# Nanobody substitutions against Kribbella EspC

The target is the excreted virulence factor EspC (Type VII ESX diderm) from Kribbella, or possibly one domain of it.

Target sequence: MTEASQPTGDLDVEAVIQELTEIGKAGKYLDGGPGEARARELGGQLDTHGGVQGMRAALAQVASRLPDPGAARELEYAWDGIGSWLG

Starting nanobody, numbered sequentially along the chain: EVQLLESGGGEVQPGGSLRLSCAASGFTFSRYYMSWYRQAPGKQREWVSTISPGGRTSYAESVKGRFTISRDNAKNTLYLQMSSLRAEDTAVYYCATREGVAGFLEDPDAMDYWGQGTLVTVKP

Co-folded model of the target and the binder:
Amino acid sequence: MTEASQPTGDLDVEAVIQELTEIGKAGKYLDGGPGEARARELGGQLDTHGGVQGMRAALAQVASRLPDPGAARELEYAWDGIGSWLG
Amino acid sequence: EVQLLESGGGEVQPGGSLRLSCAASGFTFSRYYMSWYRQAPGKQREWVSTISPGGRTSYAESVKGRFTISRDNAKNTLYLQMSSLRAEDTAVYYCATREGVAGFLEDPDAMDYWGQGTLVTVKP
């Protein structure tokens, strides 16, 4: 294994997408509390891992698993202010 | 149903100013990222500017420092203040947004909703 001495950590992006999806199915992205805080924390992890492109790719995956665009729009809104995120 | 209606276009001399408005209805405007685009005759639609729900802004290089995007969430209205206008700014100006969250707000192919446009003519 060339492990490549990668300085970046190995974020499990699929696990992040799944956890975001669970928060969204529970309607908690903008709860003003733990759901929103966690959604923002996971957005930060995606930003650190793959920048705005990583965040956009993850959002598209989460959106495909949620019941309607309104739920995914709440996640888009919750991430306002993270890194270079501008939708 | 989603509706976007631009206004404020007209003729202006070079160096002049105009303020465009976009009245929005049929969606929760305060939660949406909003963009301005323009299309000059014979050209593709060109991204001009985007504003986040929280007021963060981004601009095409060709308009940076001359145009200011803003929003009034209480009035469901998007604005574009244009100054130092030039002949190359002549175009139909559109406000636009996405129904979903896929694609870049700077990509016209990602926009699902468009207004009918308002014409800005900068006299030569």
């Amino acid at each position: 294994m060339t492990e490549a001495s990668q300085p970046t950590g190995d974020l499990d992006v699929e696990a992040v997408i799944q956890e975001l999806t669970e928060i969204g199915k529970a309607g908690k992205y903008l709860d003003g509390g733990p759901g929103e805080a966690r959604a923002r924390e996971l957005g930060g992890q995606l930003d650190t891992h793959g920048g705005v492109q990583g965040m956009r790719a993850a959002l598209a995956q989460v959106a495909s698993r949620l019941p309607d665009p309104g739920a995914a729009r709440e996640l888009e809104y919750a991430w306002d202010g993270i890194g270079s995120w501008l939708g | 149903e989603v509706q976007l209606l631009e206004s404020g276009g007209g003729e202006v001399q070079p160096g002049g100013s105009l303020r465009l408005s976009c009245a929005a209805s049929g969606f929760t405007f305060s939660r949406y990222y909003m963009s301005w685009y323009r299309q000059a005759p014979g050209k593709q639609r060109e991204w001009v500017s985007t504003i986040s729900p929280g007021g963060r802004t981004s601009y095409a290089e060709s308009v940076k420092g001359r145009f200011t995007i803003s929003r009034d969430n209480a009035k469901n209205t998007l604005y574009l203040q244009m100054s130092s206008l030039r002949a190359e700014d002549t175009a139909v100006y559109y406000c636009a947004t996405r129904e979903g969250v896929a694609g870049f707000l700077e990509d016209p192919d990602a926009m699902d909703y468009w207004g009918q446009g308002t014409l800005v003519t900068v006299k030569p």

All structures and binding outcomes here are computed predictions, and none is measured in an experiment.

## Round 1: p.Arg56His

The predicted grip of the p.Arg56His variant on the target loosens relative to the starting design. Binder Arg56, in CDR2, rests against target Gly81 and hydrogen-bonds to the backbone of Gly83 and Trp85. The variant cannot be placed reliably, but the shorter histidine may fail to reach that backbone. The starting design remains the current lead.

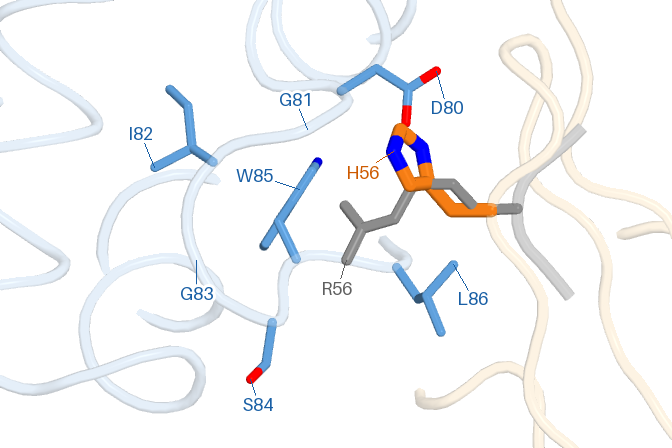
Binder p.Arg56His with target Asp80 through Leu86, showing the old side chain in gray, the new one in orange and target residues in blue. These views use one predicted model apiece and draw its polar contacts as dashes; the discussion ignores those that don't recur across predictions.

## Round 2: p.Tyr33Arg

The binder bearing p.Tyr33Arg is predicted to stick to the target worse than the current lead. In CDR1, Tyr33 lies against target Glu76, Leu86 and Gly87. The arginine variant's placement is uncertain. A long, charged side chain may suit this partly nonpolar spot poorly, despite the acid nearby.

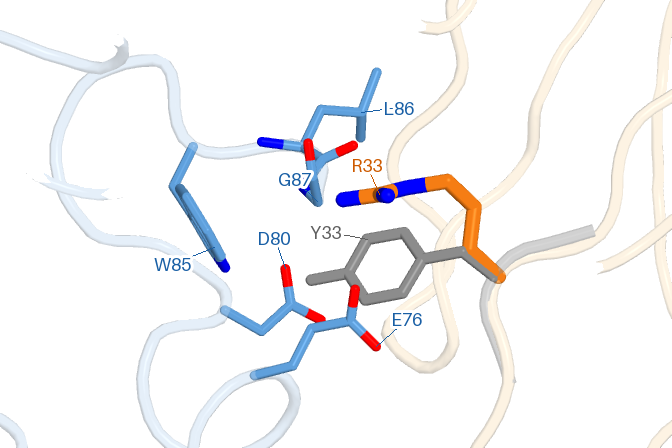
Binder p.Tyr33Arg, overlaid on the earlier design's pose, with target Glu76, Leu86 and Gly87.

## Round 3: p.Phe104Met

The p.Phe104Met variant's modelled engagement with the target intensifies greatly. Phe104 in CDR3 touches target Gln53 and Arg56, whereas methionine touches only the arginine. Its flexible chain may settle against this helix more comfortably than a rigid ring. The variant becomes the current lead.

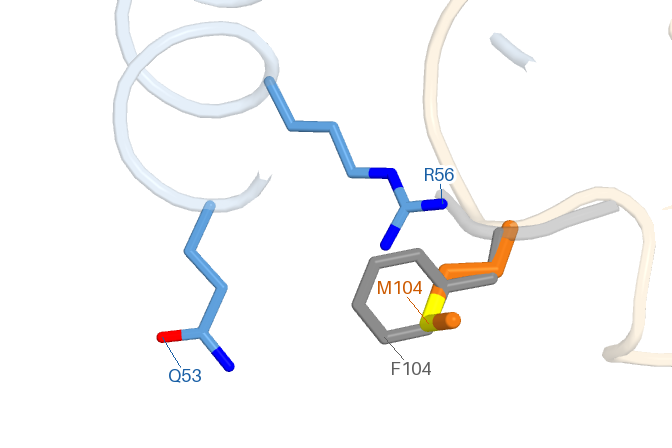
Binder p.Phe104Met with target Gln53 and Arg56.

## Round 4: p.Arg56His

Made alongside Met104, p.Arg56His compromises predicted affinity for the target. Binder Arg56 here touches target Gly81 and hydrogen-bonds to the Gly83 backbone. Histidine sits against target Asp80 and Gly81 without that bond, which again suggests insufficient reach. Arginine stays.

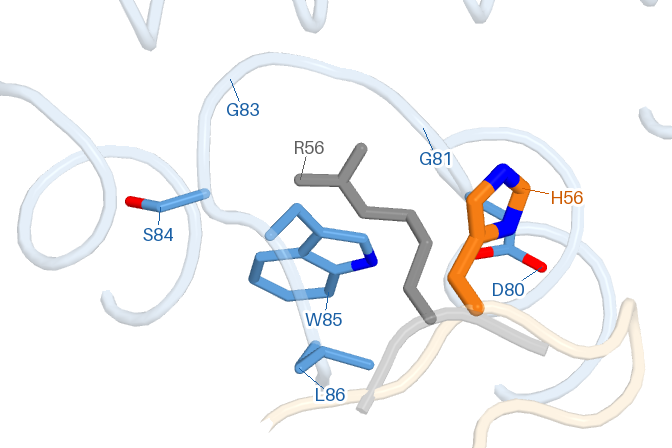
Binder p.Arg56His with target Asp80, Gly81 and Gly83.

## Round 5: p.Arg98Ser

The computed outcome of p.Arg98Ser is a large loss of engagement. Arg98 in CDR3 forms a salt bridge with target Glu76 and a backbone hydrogen bond with Arg73, although it lies near Arg73's positive charge. Serine yields no dependable bound arrangement. Losing the charge pair probably outweighs any relief from repulsion.

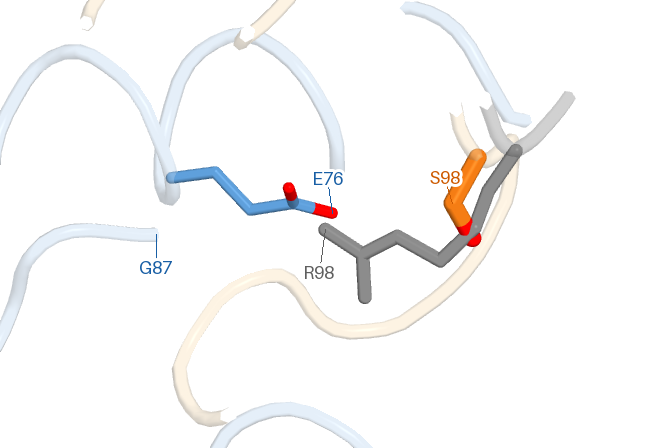
Binder p.Arg98Ser with target Glu76 and Gly87.

## Round 6: p.Glu106Asp

The modelled grip of the p.Glu106Asp variant loosens sharply. In the current lead, CDR3 Glu106 only grazes target Arg56. Aspartate, one methylene shorter, makes no lasting contact, and binder Arg98 no longer lies close to target Arg73. Reach may matter, but these small changes do not explain so large a loss.

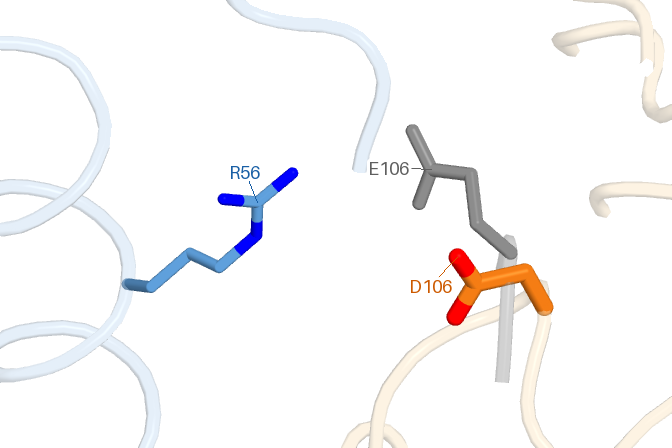
Binder p.Glu106Asp with target Arg56.

## Round 7: p.Gly54Leu

The binder bearing p.Gly54Leu is expected to stick far worse than the current lead. Gly54 in CDR2 makes a backbone hydrogen bond to target Asp80. Leucine keeps it and adds packing against target Tyr77 and Asp80, so lost contacts are no explanation. A branched, greasy group may be unwelcome beside the acid.

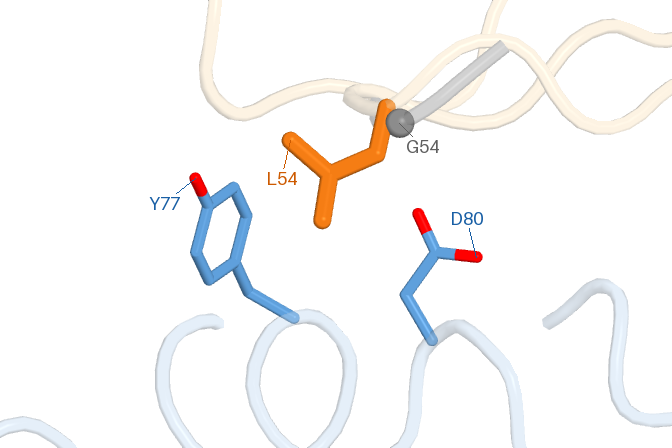
Binder p.Gly54Leu with target Tyr77 and Asp80.

## Round 8: p.Met104Gln

The p.Met104Gln variant's predicted engagement fades. Both side chains lie against target Arg56 and are similar in length. Methionine's nonpolar thioether plausibly suits the hydrocarbon stem of that arginine better than a polar amide does, and Met104 is retained.

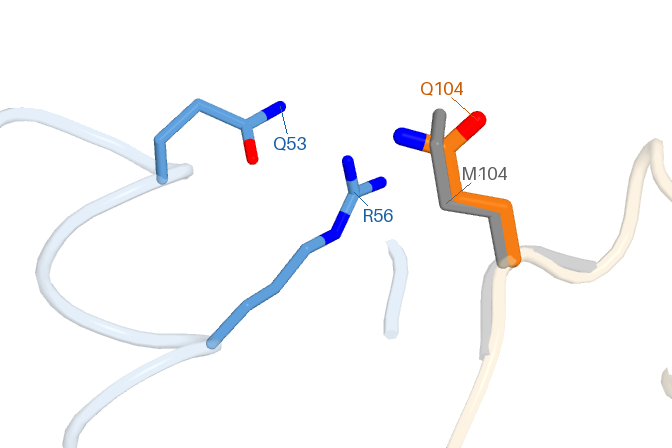
Binder p.Met104Gln with target Gln53 and Arg56.

## Round 9: p.Arg31Lys

The p.Arg31Lys substitution lowers computed affinity. Arg31 in CDR1 leans on target Tyr77, while lysine instead forms a salt bridge with target Glu74. Binder Arg98 also loses its proximity to target Arg73. Both electrostatic changes look favorable, so arginine's packing against the aromatic residue may be worth more than they are.

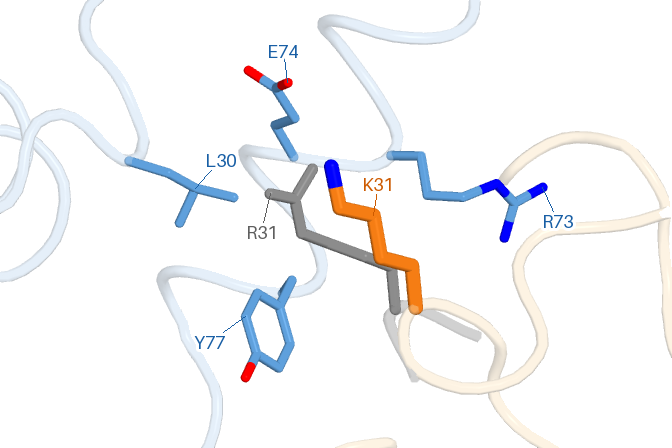
Binder p.Arg31Lys with target Arg73, Glu74 and Tyr77.

## Round 10: p.Tyr33Pro

The predicted outcome of p.Tyr33Pro is a large improvement in engagement. Binder Tyr33 touches target Glu76, Leu86 and Gly87, with hydrogen bonds to Trp85 and the Glu76 backbone. Proline keeps only the packing against Glu76. Meanwhile, binder Thr50, Ser52 and Leu105 all gain contact with target Leu86, and binder Arg56 leaves target Gly81.

Replacing the bulky ring with a compact one seems to let neighboring residues close around the target leucine, which a large arginine would be unlikely to allow. This variant, carrying Pro33 and Met104, becomes the current lead.

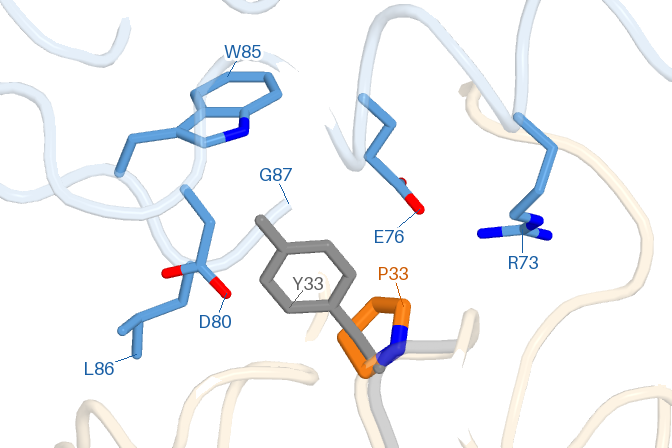
Binder p.Tyr33Pro with target Glu76, Trp85, Leu86 and Gly87.

## Round 11: p.Tyr32Pro

The computed grip of the p.Tyr32Pro variant loosens. Tyrosine and proline at this CDR1 position both touch target Arg73, so the contacts leave the loss unexplained. An aromatic face may be the better partner for arginine, or proline may strain the loop.

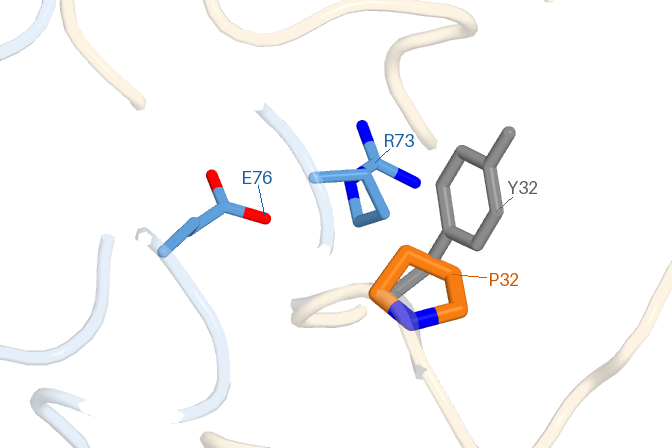
Binder p.Tyr32Pro with target Arg73 and Glu76.

## Round 12: p.Gly54Lys

The binder bearing p.Gly54Lys is predicted to stick better than the current lead. Lysine preserves glycine's backbone hydrogen bond to target Asp80 and adds packing against Tyr77 and Asp80, although it approaches the positive charge of target Arg40.

Leucine touches the same two residues and fares badly, so lysine's flexibility and positive charge near the acid may make the difference. The comparison is imperfect, because the leucine variant lacks Pro33. Lys54 is carried forward.

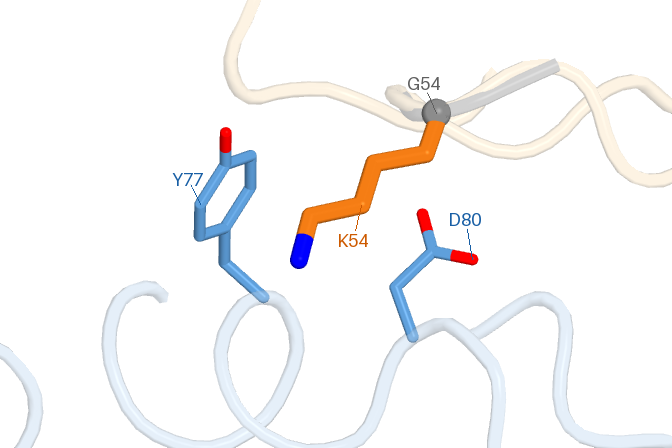
Binder p.Gly54Lys with target Tyr77 and Asp80.

## Round 13: p.Tyr32Glu

The p.Tyr32Glu variant's modelled engagement fades steeply. Glutamate exchanges tyrosine's packing against target Arg73 for a salt bridge, but also brings a negative charge near target Glu76. That repulsion may add to the cost of removing the aromatic ring, which the proline variant also lacks.

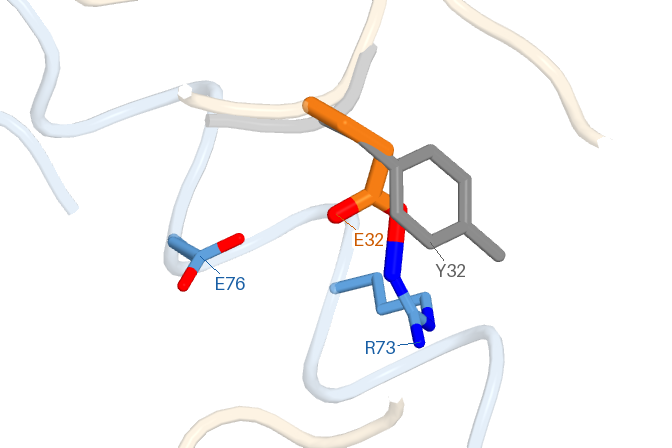
Binder p.Tyr32Glu with target Arg73 and Glu76.

## Round 14: p.Pro53Val

The p.Pro53Val substitution severely compromises predicted affinity. Pro53 in CDR2 sits against target Tyr77. Valine keeps that contact and adds packing and a backbone hydrogen bond with target Asp80. These contacts do not account for the loss, but proline may be holding the loop in a useful shape.

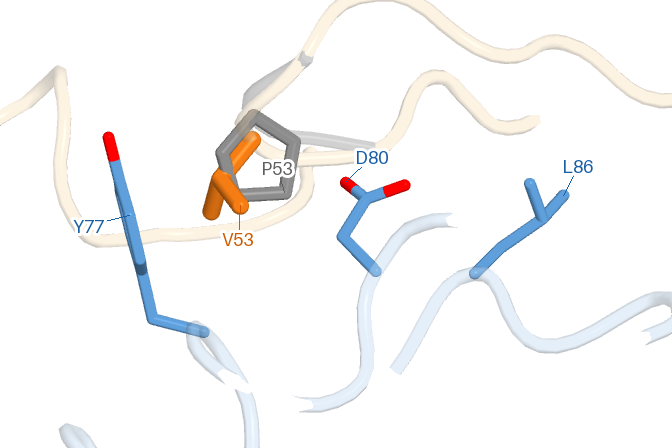
Binder p.Pro53Val with target Tyr77, Asp80 and Leu86.

## Round 15: p.Arg98Glu

For p.Arg98Glu, the computed outcome is a large loss of engagement. The salt bridge with target Glu76 gives way to two neighboring negative charges. Binder Pro33 loses target Glu76, binder Val101 loses target Ala72, and binder Glu99 loses its backbone hydrogen bond to target Arg73.

Binder Arg31 and Ala102 gain backbone hydrogen bonds to target Arg73 and Glu76, respectively, and binder Pro53 meets target Gly87, apparently without compensating. Together with the serine result, this suggests that position 98 needs a positive charge.

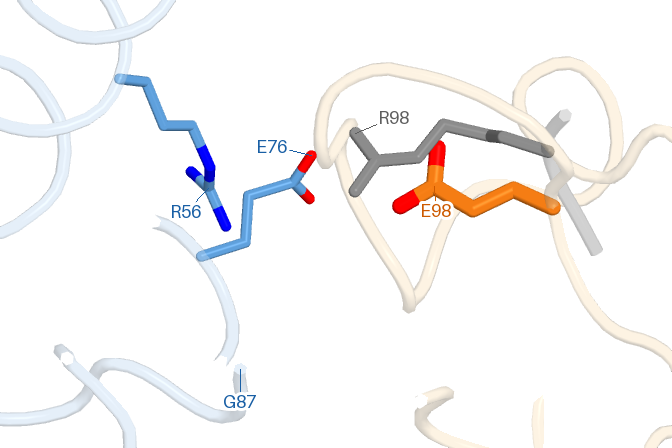
Binder p.Arg98Glu with target Arg56, Glu76 and Gly87.

## Round 16: p.Val101Pro

The predicted grip of the p.Val101Pro variant loosens greatly. Val101 in CDR3 nestles among the target's helical residues Leu59, Ala72, Arg73 and Glu76, while proline reaches only Leu59. Its ring probably fills the site less well and may distort the loop. Valine stays.

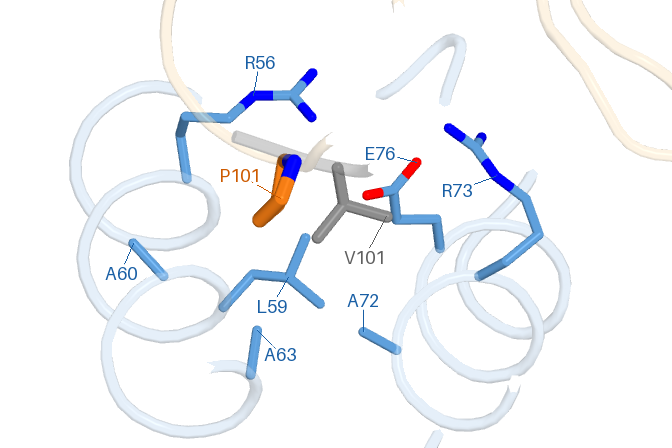
Binder p.Val101Pro with target Leu59, Ala72, Arg73 and Glu76.

## Final design: p.Tyr33Pro + p.Gly54Lys + p.Phe104Met

The best design in the series is the round 12 variant. It is predicted to bind far better than the starting nanobody, and its interface is modelled with confidence.

Final sequence: EVQLLESGGGEVQPGGSLRLSCAASGFTFSRYPMSWYRQAPGKQREWVSTISPKGRTSYAESVKGRFTISRDNAKNTLYLQMSSLRAEDTAVYYCATREGVAGMLEDPDAMDYWGQGTLVTVKP

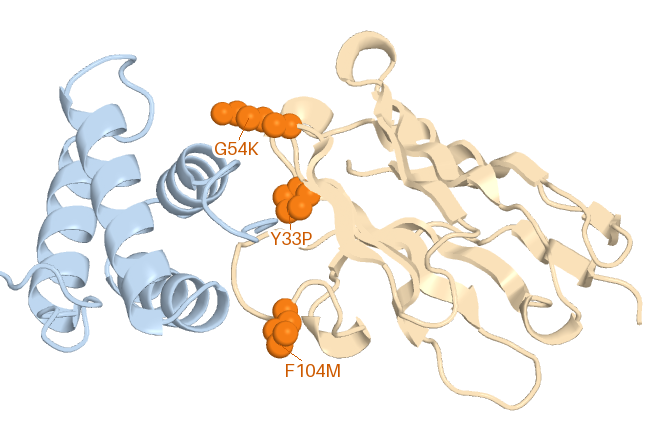
The whole final complex, with the target in pale blue, the binder in pale orange and the side chains of binder Pro33, Lys54 and Met104 as orange spheres.

## What this target wants from a binder

The predictions favor a binder that covers the target's helical stretch from Ala72 to Tyr77 and the loop residues Asp80 and Leu86. In CDR3, they favor a positive Arg98 opposite target Glu76 and a branched, nonpolar Val101 against target Leu59 and Ala72. Beside target Arg56, flexible methionine outranks phenylalanine and glutamine at binder position 104, and glutamate outranks aspartate at 106.

In CDR1, they favor Arg31 on target Tyr77, aromatic Tyr32 on target Arg73, and a compact Pro33, which appears to let binder Thr50, Ser52 and Leu105 gather around target Leu86. In CDR2, they favor rigid Pro53, long and positive Lys54 beside target Asp80, and arginine over histidine at position 56.

The predictions argue against bringing an acid near target Glu76 from binder position 32 or 98, and against bulk at 33, valine at 53, leucine at 54 and proline at 32 or 101. Added contacts alone are a poor guide, since new salt bridges from positions 31 and 32 both accompany weaker predicted binding.